# Designing a minibinder against a transcriptional regulator from Paenibacillaceae

The target is a transcriptional regulator from Paenibacillaceae, and the binder is a 93-residue minibinder.

Target sequence: MTRENNIFDNMTLQEYLRGAAKRLPEQSASILMILKTKGSMNMNRLTLTAEINRSLLNKFVTPLEVMGLIQLDRYGMTKEYSLTALGEAFLNLK

Starting binder sequence: PSEEELLIELLEQMRRGVIRLRDKLEKARKKEDDDDDDDDFDEEDEEEVYKYLRMPRRELRVLVEGEMKRGGGNEKFTEMATEILRIIDEILA

Folding the sequences together gives this model.
């Protein structure tokens, strides 16, 4: 029994991230890589860069938002997606 | 970042994400025209959304239950995780 660990003894952060990798659509993984390599961007640019139909964007970003891998920030009239620290860690998995 | 910092980040971002999702779904159900200028949440996409909510719900419930069994040593984690689960349950109700 590993009392030194907090509430995540039964699910390590690495197990969480590996579960995400198995369950995320390939298009969601592509979005993460795009945000890593090209930086934050708005929804229109993201759909064009990822070659995803705008009507399908929520299907691929919602899992990322709910799992904490990306965040949406508002800058005036524009909303931009960017990687979180957890999203960076996800992309650095072996 | 340390594993603890990443876990706090997870909870903070998950909370923001489920709140935003709840708000999108409420707008779609009421079909209101409001200030949100970039949400086009299709009613036909609701079932897809519910599918993805059940995944983090299960994982987060395991995390919360583990903390409760340890005597609730990290109150911040427990409070945030409980709020996230409550919001997810509201969405799925």
């Amino acid at each position: 029994m590993t009392r030194e660990n907090n509430i995540f003894d039964n699910m390590t952060l690495q197990e969480y991230l590996r579960g995400a990798a198995k369950r995320l659509p390939e298009q969601s993984a592509s979005i993460l890589m795009i945000l890593k390599t090209k930086g934050s961007m708005n929804m229109n640019r993201l759909t064009l860069t990822a070659e995803i139909n705008r009507s399908l964007l929520n299907k691929f970003v919602t899992p990322l938002e709910v799992m904490g891998l990306i965040q949406l920030d508002r800058y005036g009239m524009t909303k931009e997606y960017s990687l979180t620290a957890l999203g960076e860690a996800f992309l650095n998995l072996k | 970042p340390s594993e603890e910092e990443l876990l706090i980040e997870l909870l903070e971002q998950m909370r923001r994400g489920v709140i935003r999702l709840r708000d999108k779904l409420e707008k779609a159900r009421k079909k209101e025209d409001d200030d949100d200028d970039d949400d086009d949440f299709d009613e036909e996409d609701e079932e897809e959304v519910y599918k993805y909510l059940r995944m983090p719900r299960r994982e987060l419930r395991v995390l919360v239950e583990g903390e409760m069994k340890r005597g609730g040593g990290n109150e911040k984690f427990t409070e945030m995780a409980t709020e996230i689960l409550r919001i997810i349950d509201e969405i799925l109700a």

Nothing here was tested at the bench: the structures, and every effect on binding, are a model's predictions.

## 1. E59I

The first variant carried a single swap, E59I, in the binder's second helix. It ranked far higher than the starting design and became the parent. Glu59 had packed against the target's Tyr16. Ile59 kept that contact and added the target's Thr12, while the binder's Phe41 came to rest on the target's Thr62. The likely reason is that a greasy side chain suits the aromatic face of Tyr16 better than a charged one does.

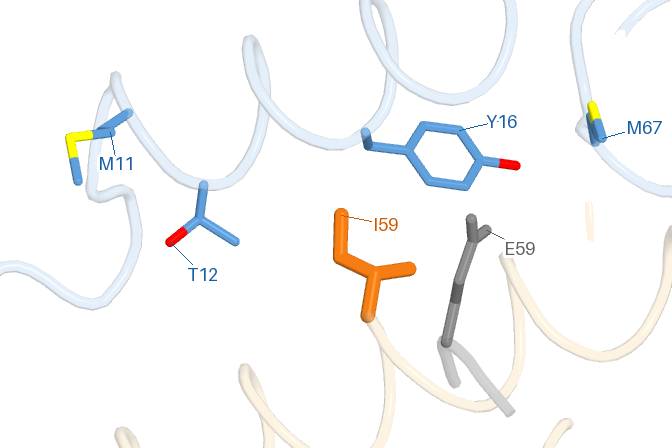
Close-up of E59I, with the old side chain in gray, the new one in orange, and the target's Met11, Thr12, Tyr16 and Met67 in blue. Only one of the repeated predictions is pictured each time, with dashes for its possible hydrogen bonds; only those that persist from model to model count as bonds in the text.

## 2. E4R

This variant reversed a charge near the start of the binder's first helix, with the swap E4R. By the model, it was less likely to bind than the parent, which stayed in place. Neither Glu4 nor Arg4 held a lasting contact with the target. The one recorded change was distant: the side chain of the binder's Arg70 lost its hydrogen bond to the backbone of the target's Asn5. The contacts at position 4 itself do not explain the drop.

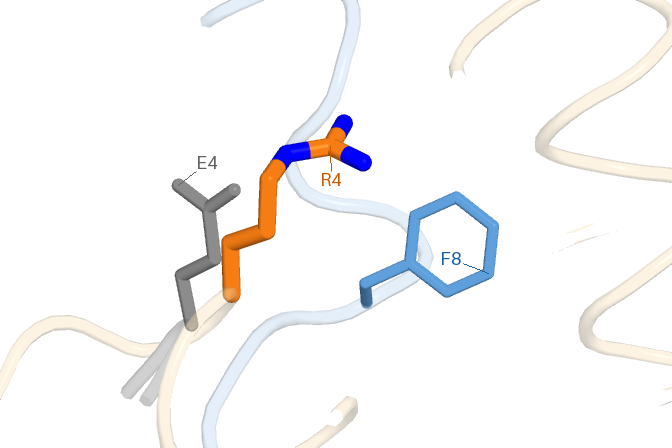
Close-up of E4R, with the target's Phe8 drawn.

## 3. V62A

Here V62A trimmed a side chain in helix 2, one turn along from Ile59. The variant was a poorer predicted binder, so the parent was kept. Val62 had only grazed the target's Thr12, and Ala62 did not reach the target steadily at all. The Arg70 hydrogen bond to the backbone of the target's Asn5 was lost again. A plausible reading is that alanine was too small to keep even the light hydrophobic cover valine gave.

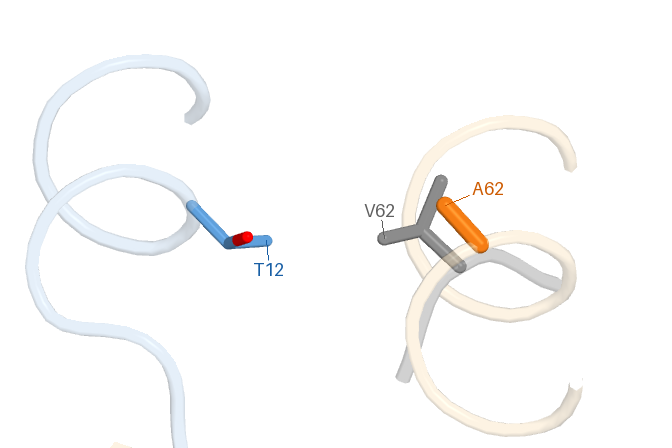
Close-up of V62A, with the target's Thr12 drawn.

## 4. V18G

The swap V18G removed a side chain from the middle of helix 1. The model predicted much weaker binding than for the parent, which was retained. Val18 had brushed the target's Val66; Gly18 had nothing to offer there. Losses spread further: the binder's Lys24 gave up a hydrogen bond to the target's Asn58 and a salt bridge with its Glu65, and Phe41 came away from Asn58. Glycine makes a helix more flexible, which may be why so small a change at the surface was so costly.

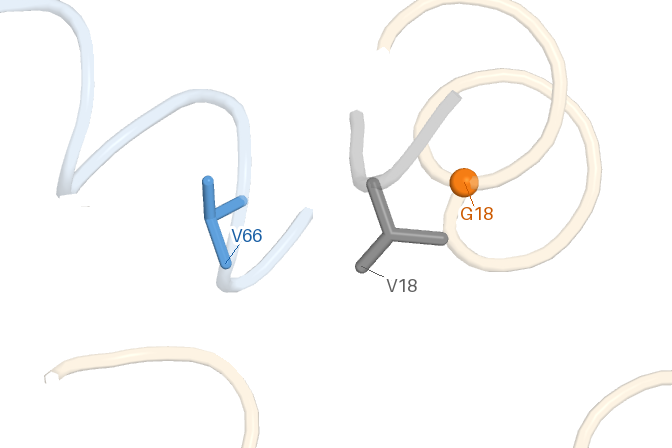
Close-up of V18G, with the target's Val66 drawn.

## 5. V62A and E65R

V62A returned, this time with E65R, also in helix 2. The pair ranked lower than the parent, which did not change. Ala62 now just touched the target's Asn10, and neither Glu65 nor Arg65 made a steady contact. Ile59 gained the target's Met11, but the binder's Leu53 lost Val66 and its Leu63 lost Thr12. V62A had already ranked lower alone, so this result did not show whether Arg65 helped or hurt.

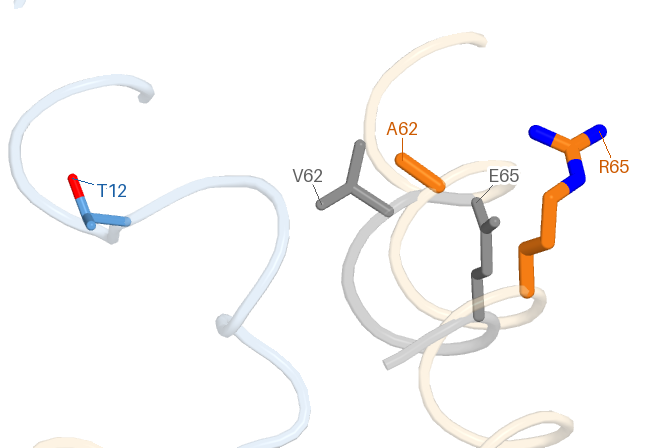
Close-up of V62A and E65R, with the target's Thr12 drawn.

## 6. R20D

In helix 1, R20D turned a positive side chain into a negative one. This variant was far less likely to bind, by the model, and the parent stood. Arg20 had formed a salt bridge with the target's Glu65 and packed on its Leu72. Asp20 sat near Glu65 with the same charge, though it found a new salt bridge with the target's Arg74. Lys24 also lost its hydrogen bond to the target's Asn58. Swapping attraction for repulsion at Glu65 probably outweighed the new pairing.

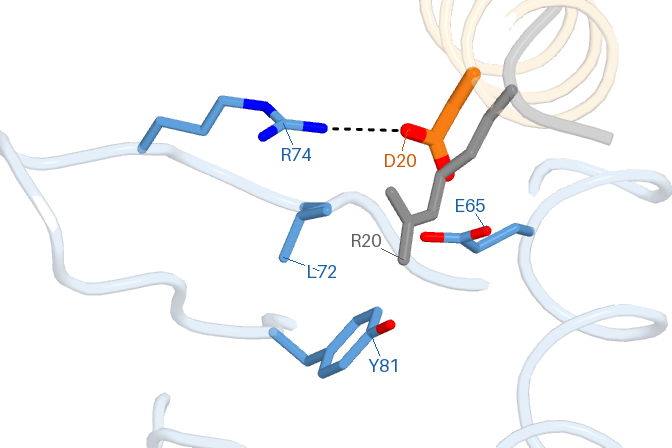
Close-up of R20D, with the target's Glu65, Leu72, Arg74 and Tyr81 drawn.

## 7. V62A and G66N

This variant joined V62A to G66N, one turn further along helix 2. It was predicted to bind more weakly than the parent, which was kept. Ala62 again lacked a steady contact. Asn66 did pack on the target's Asn10, where Gly66 had touched nothing, but Arg70 lost both its packing on the target's Asn5 and its hydrogen bond to that residue's backbone. The new contact evidently did not make up for the rest, though the pair could not show what G66N did by itself.

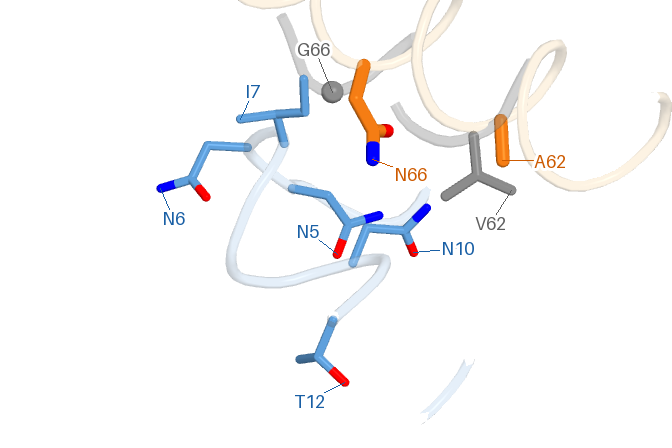
Close-up of V62A and G66N, with the target's Asn5, Asn6, Ile7, Asn10 and Thr12 drawn.

## 8. E4R and L53M

E4R came back alongside L53M, a swap of one hydrophobic residue for another in helix 2. The variant was a poorer predicted binder than the parent, which remained. Met53 still packed on the target's Val66, as Leu53 had, and Arg4 still made no lasting contact. Elsewhere, the binder's Arg16 lost a hydrogen bond to the backbone of the target's Leu72, and both Phe41 and Val49 left Thr62. Since E4R had ranked lower alone, the drop cannot be laid on methionine.

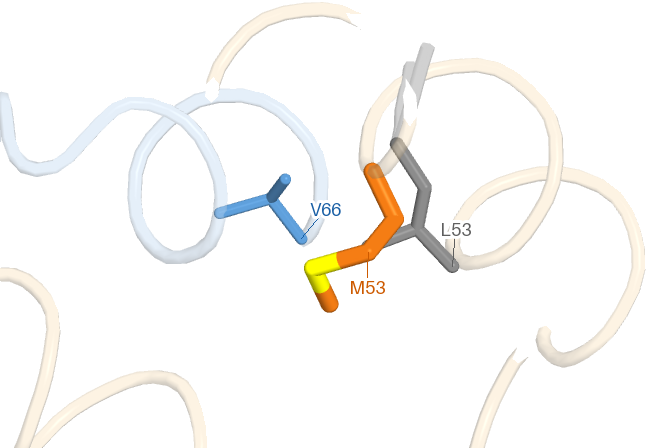
Close-up of L53M, with the target's Val66 drawn.

## 9. E67G

E67G took away an acidic side chain near the end of helix 2. The variant ranked level with the parent, which was not replaced. Glu67 had merely skimmed the target's Ile7, and Gly67 did not reach it. Around it, Ile59 and Val62 gained the target's Met11, while Val49 lost Thr62, Met55 lost Met67 and Leu63 lost Thr12. With so little contact at position 67 to begin with, there was probably little to lose.

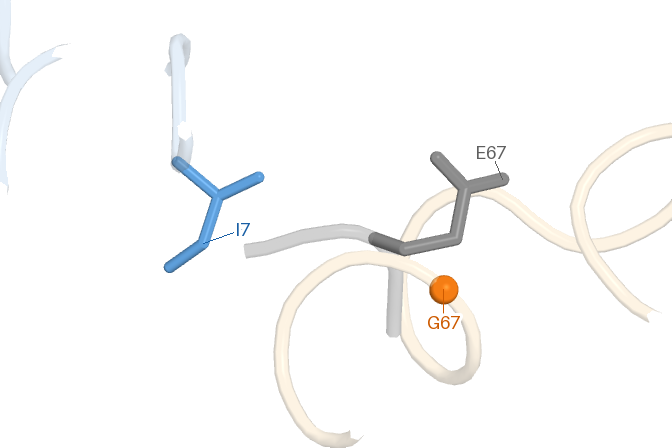
Close-up of E67G, with the target's Ile7 drawn.

## 10. Q13K and G66N

G66N was tried again, now with Q13K in helix 1. This variant was more likely to bind, by the model, and became the new parent with both swaps. Lys13 kept everything Gln13 had: packing on the target's Gly68, Gln71 and Thr84, and a hydrogen bond to Gln71. Asn66 only brushed the target's Asp9. The binder's Glu9 gained a hydrogen bond to the backbone of Ala85, whereas Arg70 lost its contacts with Asn5. That loss had accompanied lower ranks before, so it clearly did not decide the outcome. The contacts do not say which swap mattered.

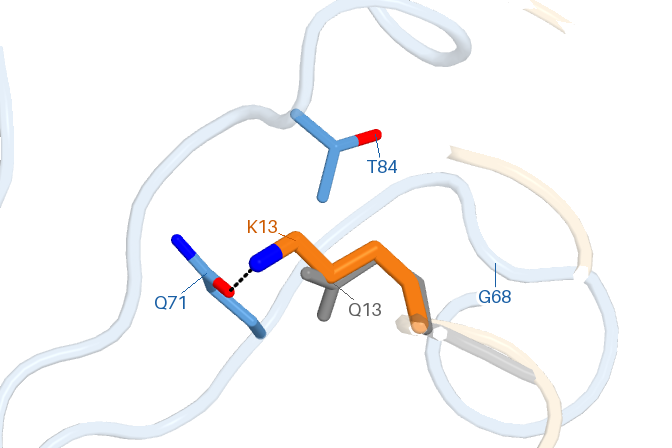
Close-up of Q13K, with the target's Gly68, Gln71 and Thr84 drawn.

## 11. V49A, M55I and I59D

Three helix 2 positions changed together: V49A, M55I and I59D. The variant ranked lower than the parent, which was retained. Ala49 lost the target's Thr62. Ile55 held on to Arg23 and Met67 but gave up Tyr16, Gly19 and Ala20. Asp59 kept Met11 and formed a salt bridge with the target's Arg23, yet left Leu13 and Tyr16. The shared theme was less hydrophobic packing, which probably cost more than the salt bridge returned; the separate shares are unknown.

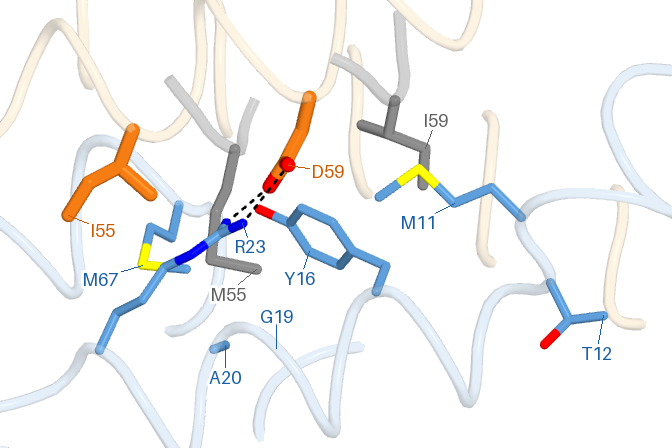
Close-up of M55I and I59D, with the target's Met11, Thr12, Tyr16, Gly19, Ala20, Arg23 and Met67 drawn.

## 12. Y52W and E65R

Y52W enlarged an aromatic side chain in helix 2, and E65R accompanied it. The pair was predicted to bind far more weakly, leaving the parent as it was. Tyr52 had packed on the target's Arg23, Pro25, Pro63 and Met67, with a hydrogen bond to the backbone of Arg23. Trp52 shifted to Thr62, Pro63 and Val66. Arg65, like Glu65, had no steady partner. Losing the tyrosine's hydrogen bond may have contributed, but the two swaps were not separated.

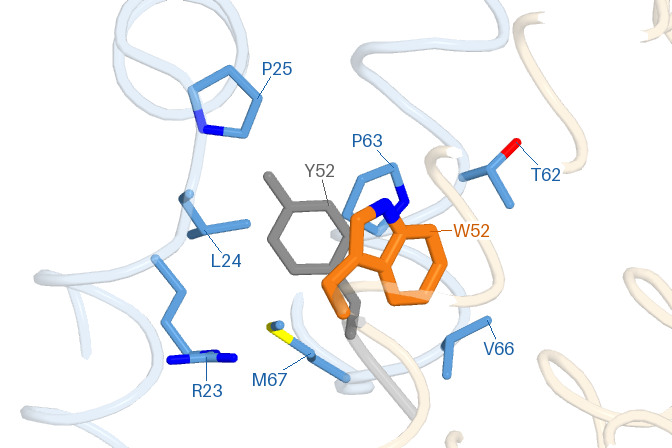
Close-up of Y52W, with the target's Arg23, Leu24, Pro25, Thr62, Pro63, Val66 and Met67 drawn.

## 13. D42N, Y52W and E65R

The same pair was joined by D42N, in the loop before helix 2. This variant was a better predicted binder than the parent and replaced it, carrying all three swaps forward. Trp52 now packed on the target's Asn58, Thr62 and Pro63, and the binder's Asp45 made a hydrogen bond to Asn58. Asn42 itself only grazed the target's Ser55. The tyrosine's hydrogen bond was missing here too, so its loss was not decisive. D42N was the only difference in sequence from the previous variant, but its slight contact does not explain so large a turn.

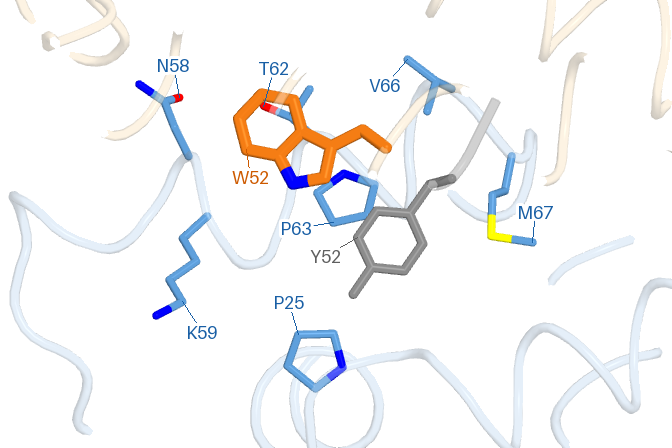
Close-up of Y52W, with the target's Pro25, Asn58, Lys59, Thr62, Pro63, Val66 and Met67 drawn.

## 14. I59D

I59D was now tried alone. The variant ranked far lower, and the parent held. Ile59 had packed on the target's Thr12 and Tyr16; Asp59 touched Met11 and Tyr16. Further off, Asp45 lost its hydrogen bond to the target's Asn58, and the binder's Asp39 lost Met43. A charged side chain was probably a poor stand-in for a hydrophobic one in this spot.

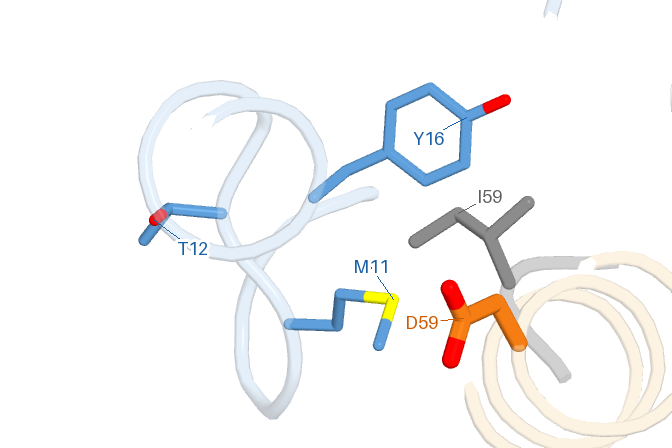
Close-up of I59D, with the target's Met11, Thr12 and Tyr16 drawn.

## 15. M14S, E48N and I59D

I59D appeared once more, with M14S in helix 1 and E48N in helix 2. The variant was predicted to bind about as well as the parent, which stayed. Ser14 made a hydrogen bond to the backbone of the target's Val66, where Met14 had only brushed several residues. Position 48 had no steady contact before or after. Asp59 this time formed a salt bridge with the target's Arg23, which may have offset some lost packing, though it had not rescued the earlier triple swap.

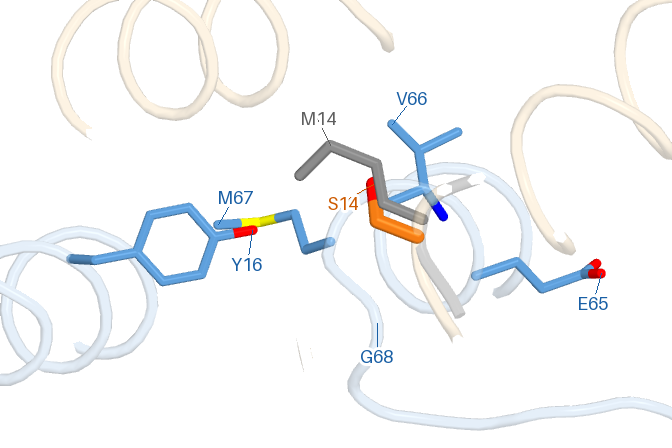
Close-up of M14S, with the target's Tyr16, Glu65, Val66, Met67 and Gly68 drawn.

## 16. D38W and D45S

Two acidic residues were replaced: D38W in the loop and D45S at helix 2. The variant was much less likely to bind, by the model, so the parent was kept. Asp38 had packed on the target's Met43 and formed a salt bridge with Arg54; Trp38 barely met Asn58. Ser45 packed on Lys59 but lost the hydrogen bond Asp45 had made to Asn58. Giving up the charge pairing with Arg54 probably hurt, though the pair does not divide the blame.

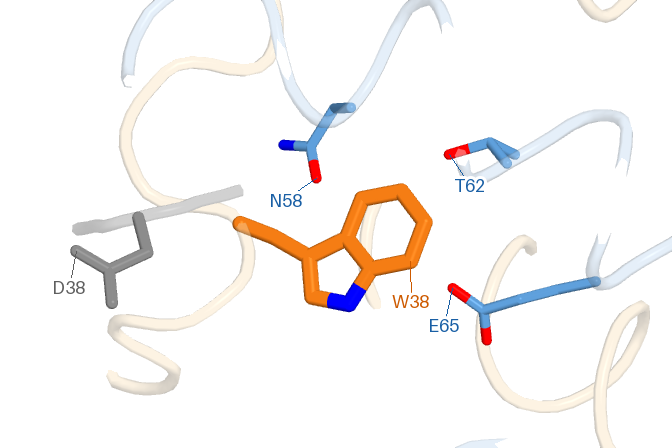
Close-up of D38W, with the old binder laid onto the new pose and the target's Asn58, Thr62 and Glu65 drawn.

## The best design and what this target wants

The best design was the parent from variant 13, carrying E59I, Q13K, G66N, D42N, Y52W and E65R. It was predicted to bind far more tightly than the starting design.

Final binder sequence: PSEEELLIELLEKMRRGVIRLRDKLEKARKKEDDDDDDDDFNEEDEEEVYKWLRMPRRILRVLVRNEMKRGGGNEKFTEMATEILRIIDEILA

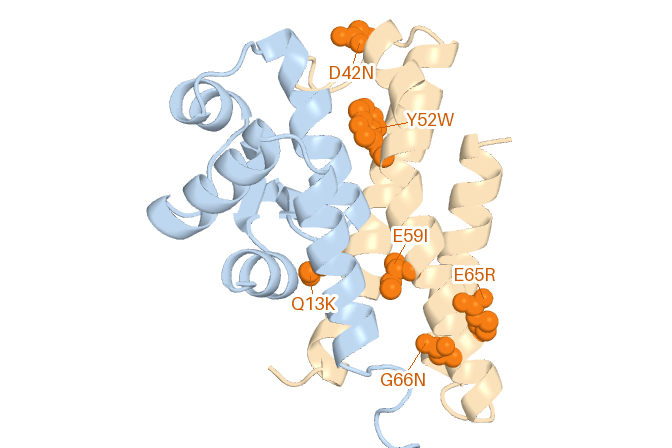
The whole final complex, with the target in pale blue, the binder in pale orange, and the side chains that differ from the start as orange spheres.

The predictions favor a hydrophobic residue at binder position 59, against the target's Thr12 and Tyr16. Isoleucine gave a large gain there, and aspartate alone a large loss, although aspartate held level when M14S and E48N came with it. Val62 is worth keeping, since alanine ranked lower every time, and so is Val18, where glycine was costly. Met55 and Leu53 add hydrophobic cover over Met67 and Val66, but neither was tested alone.

Charge should complement the target. Position 20 wants a positive side chain facing Glu65, not an acid. Asp38 and Asp45 look worth keeping near Arg54 and Asn58, though they were only replaced together. At position 13, lysine keeps the hydrogen bond to Gln71 as glutamine did; its own benefit is unproven.

Tryptophan at 52 was favored only with Asn42 present, so those two are best carried together, along with Arg65. Glu4 is better left alone, for reasons the contacts do not reveal, while position 67 appears tolerant. Above all, a new contact is no guarantee: several variants gained one and still ranked lower.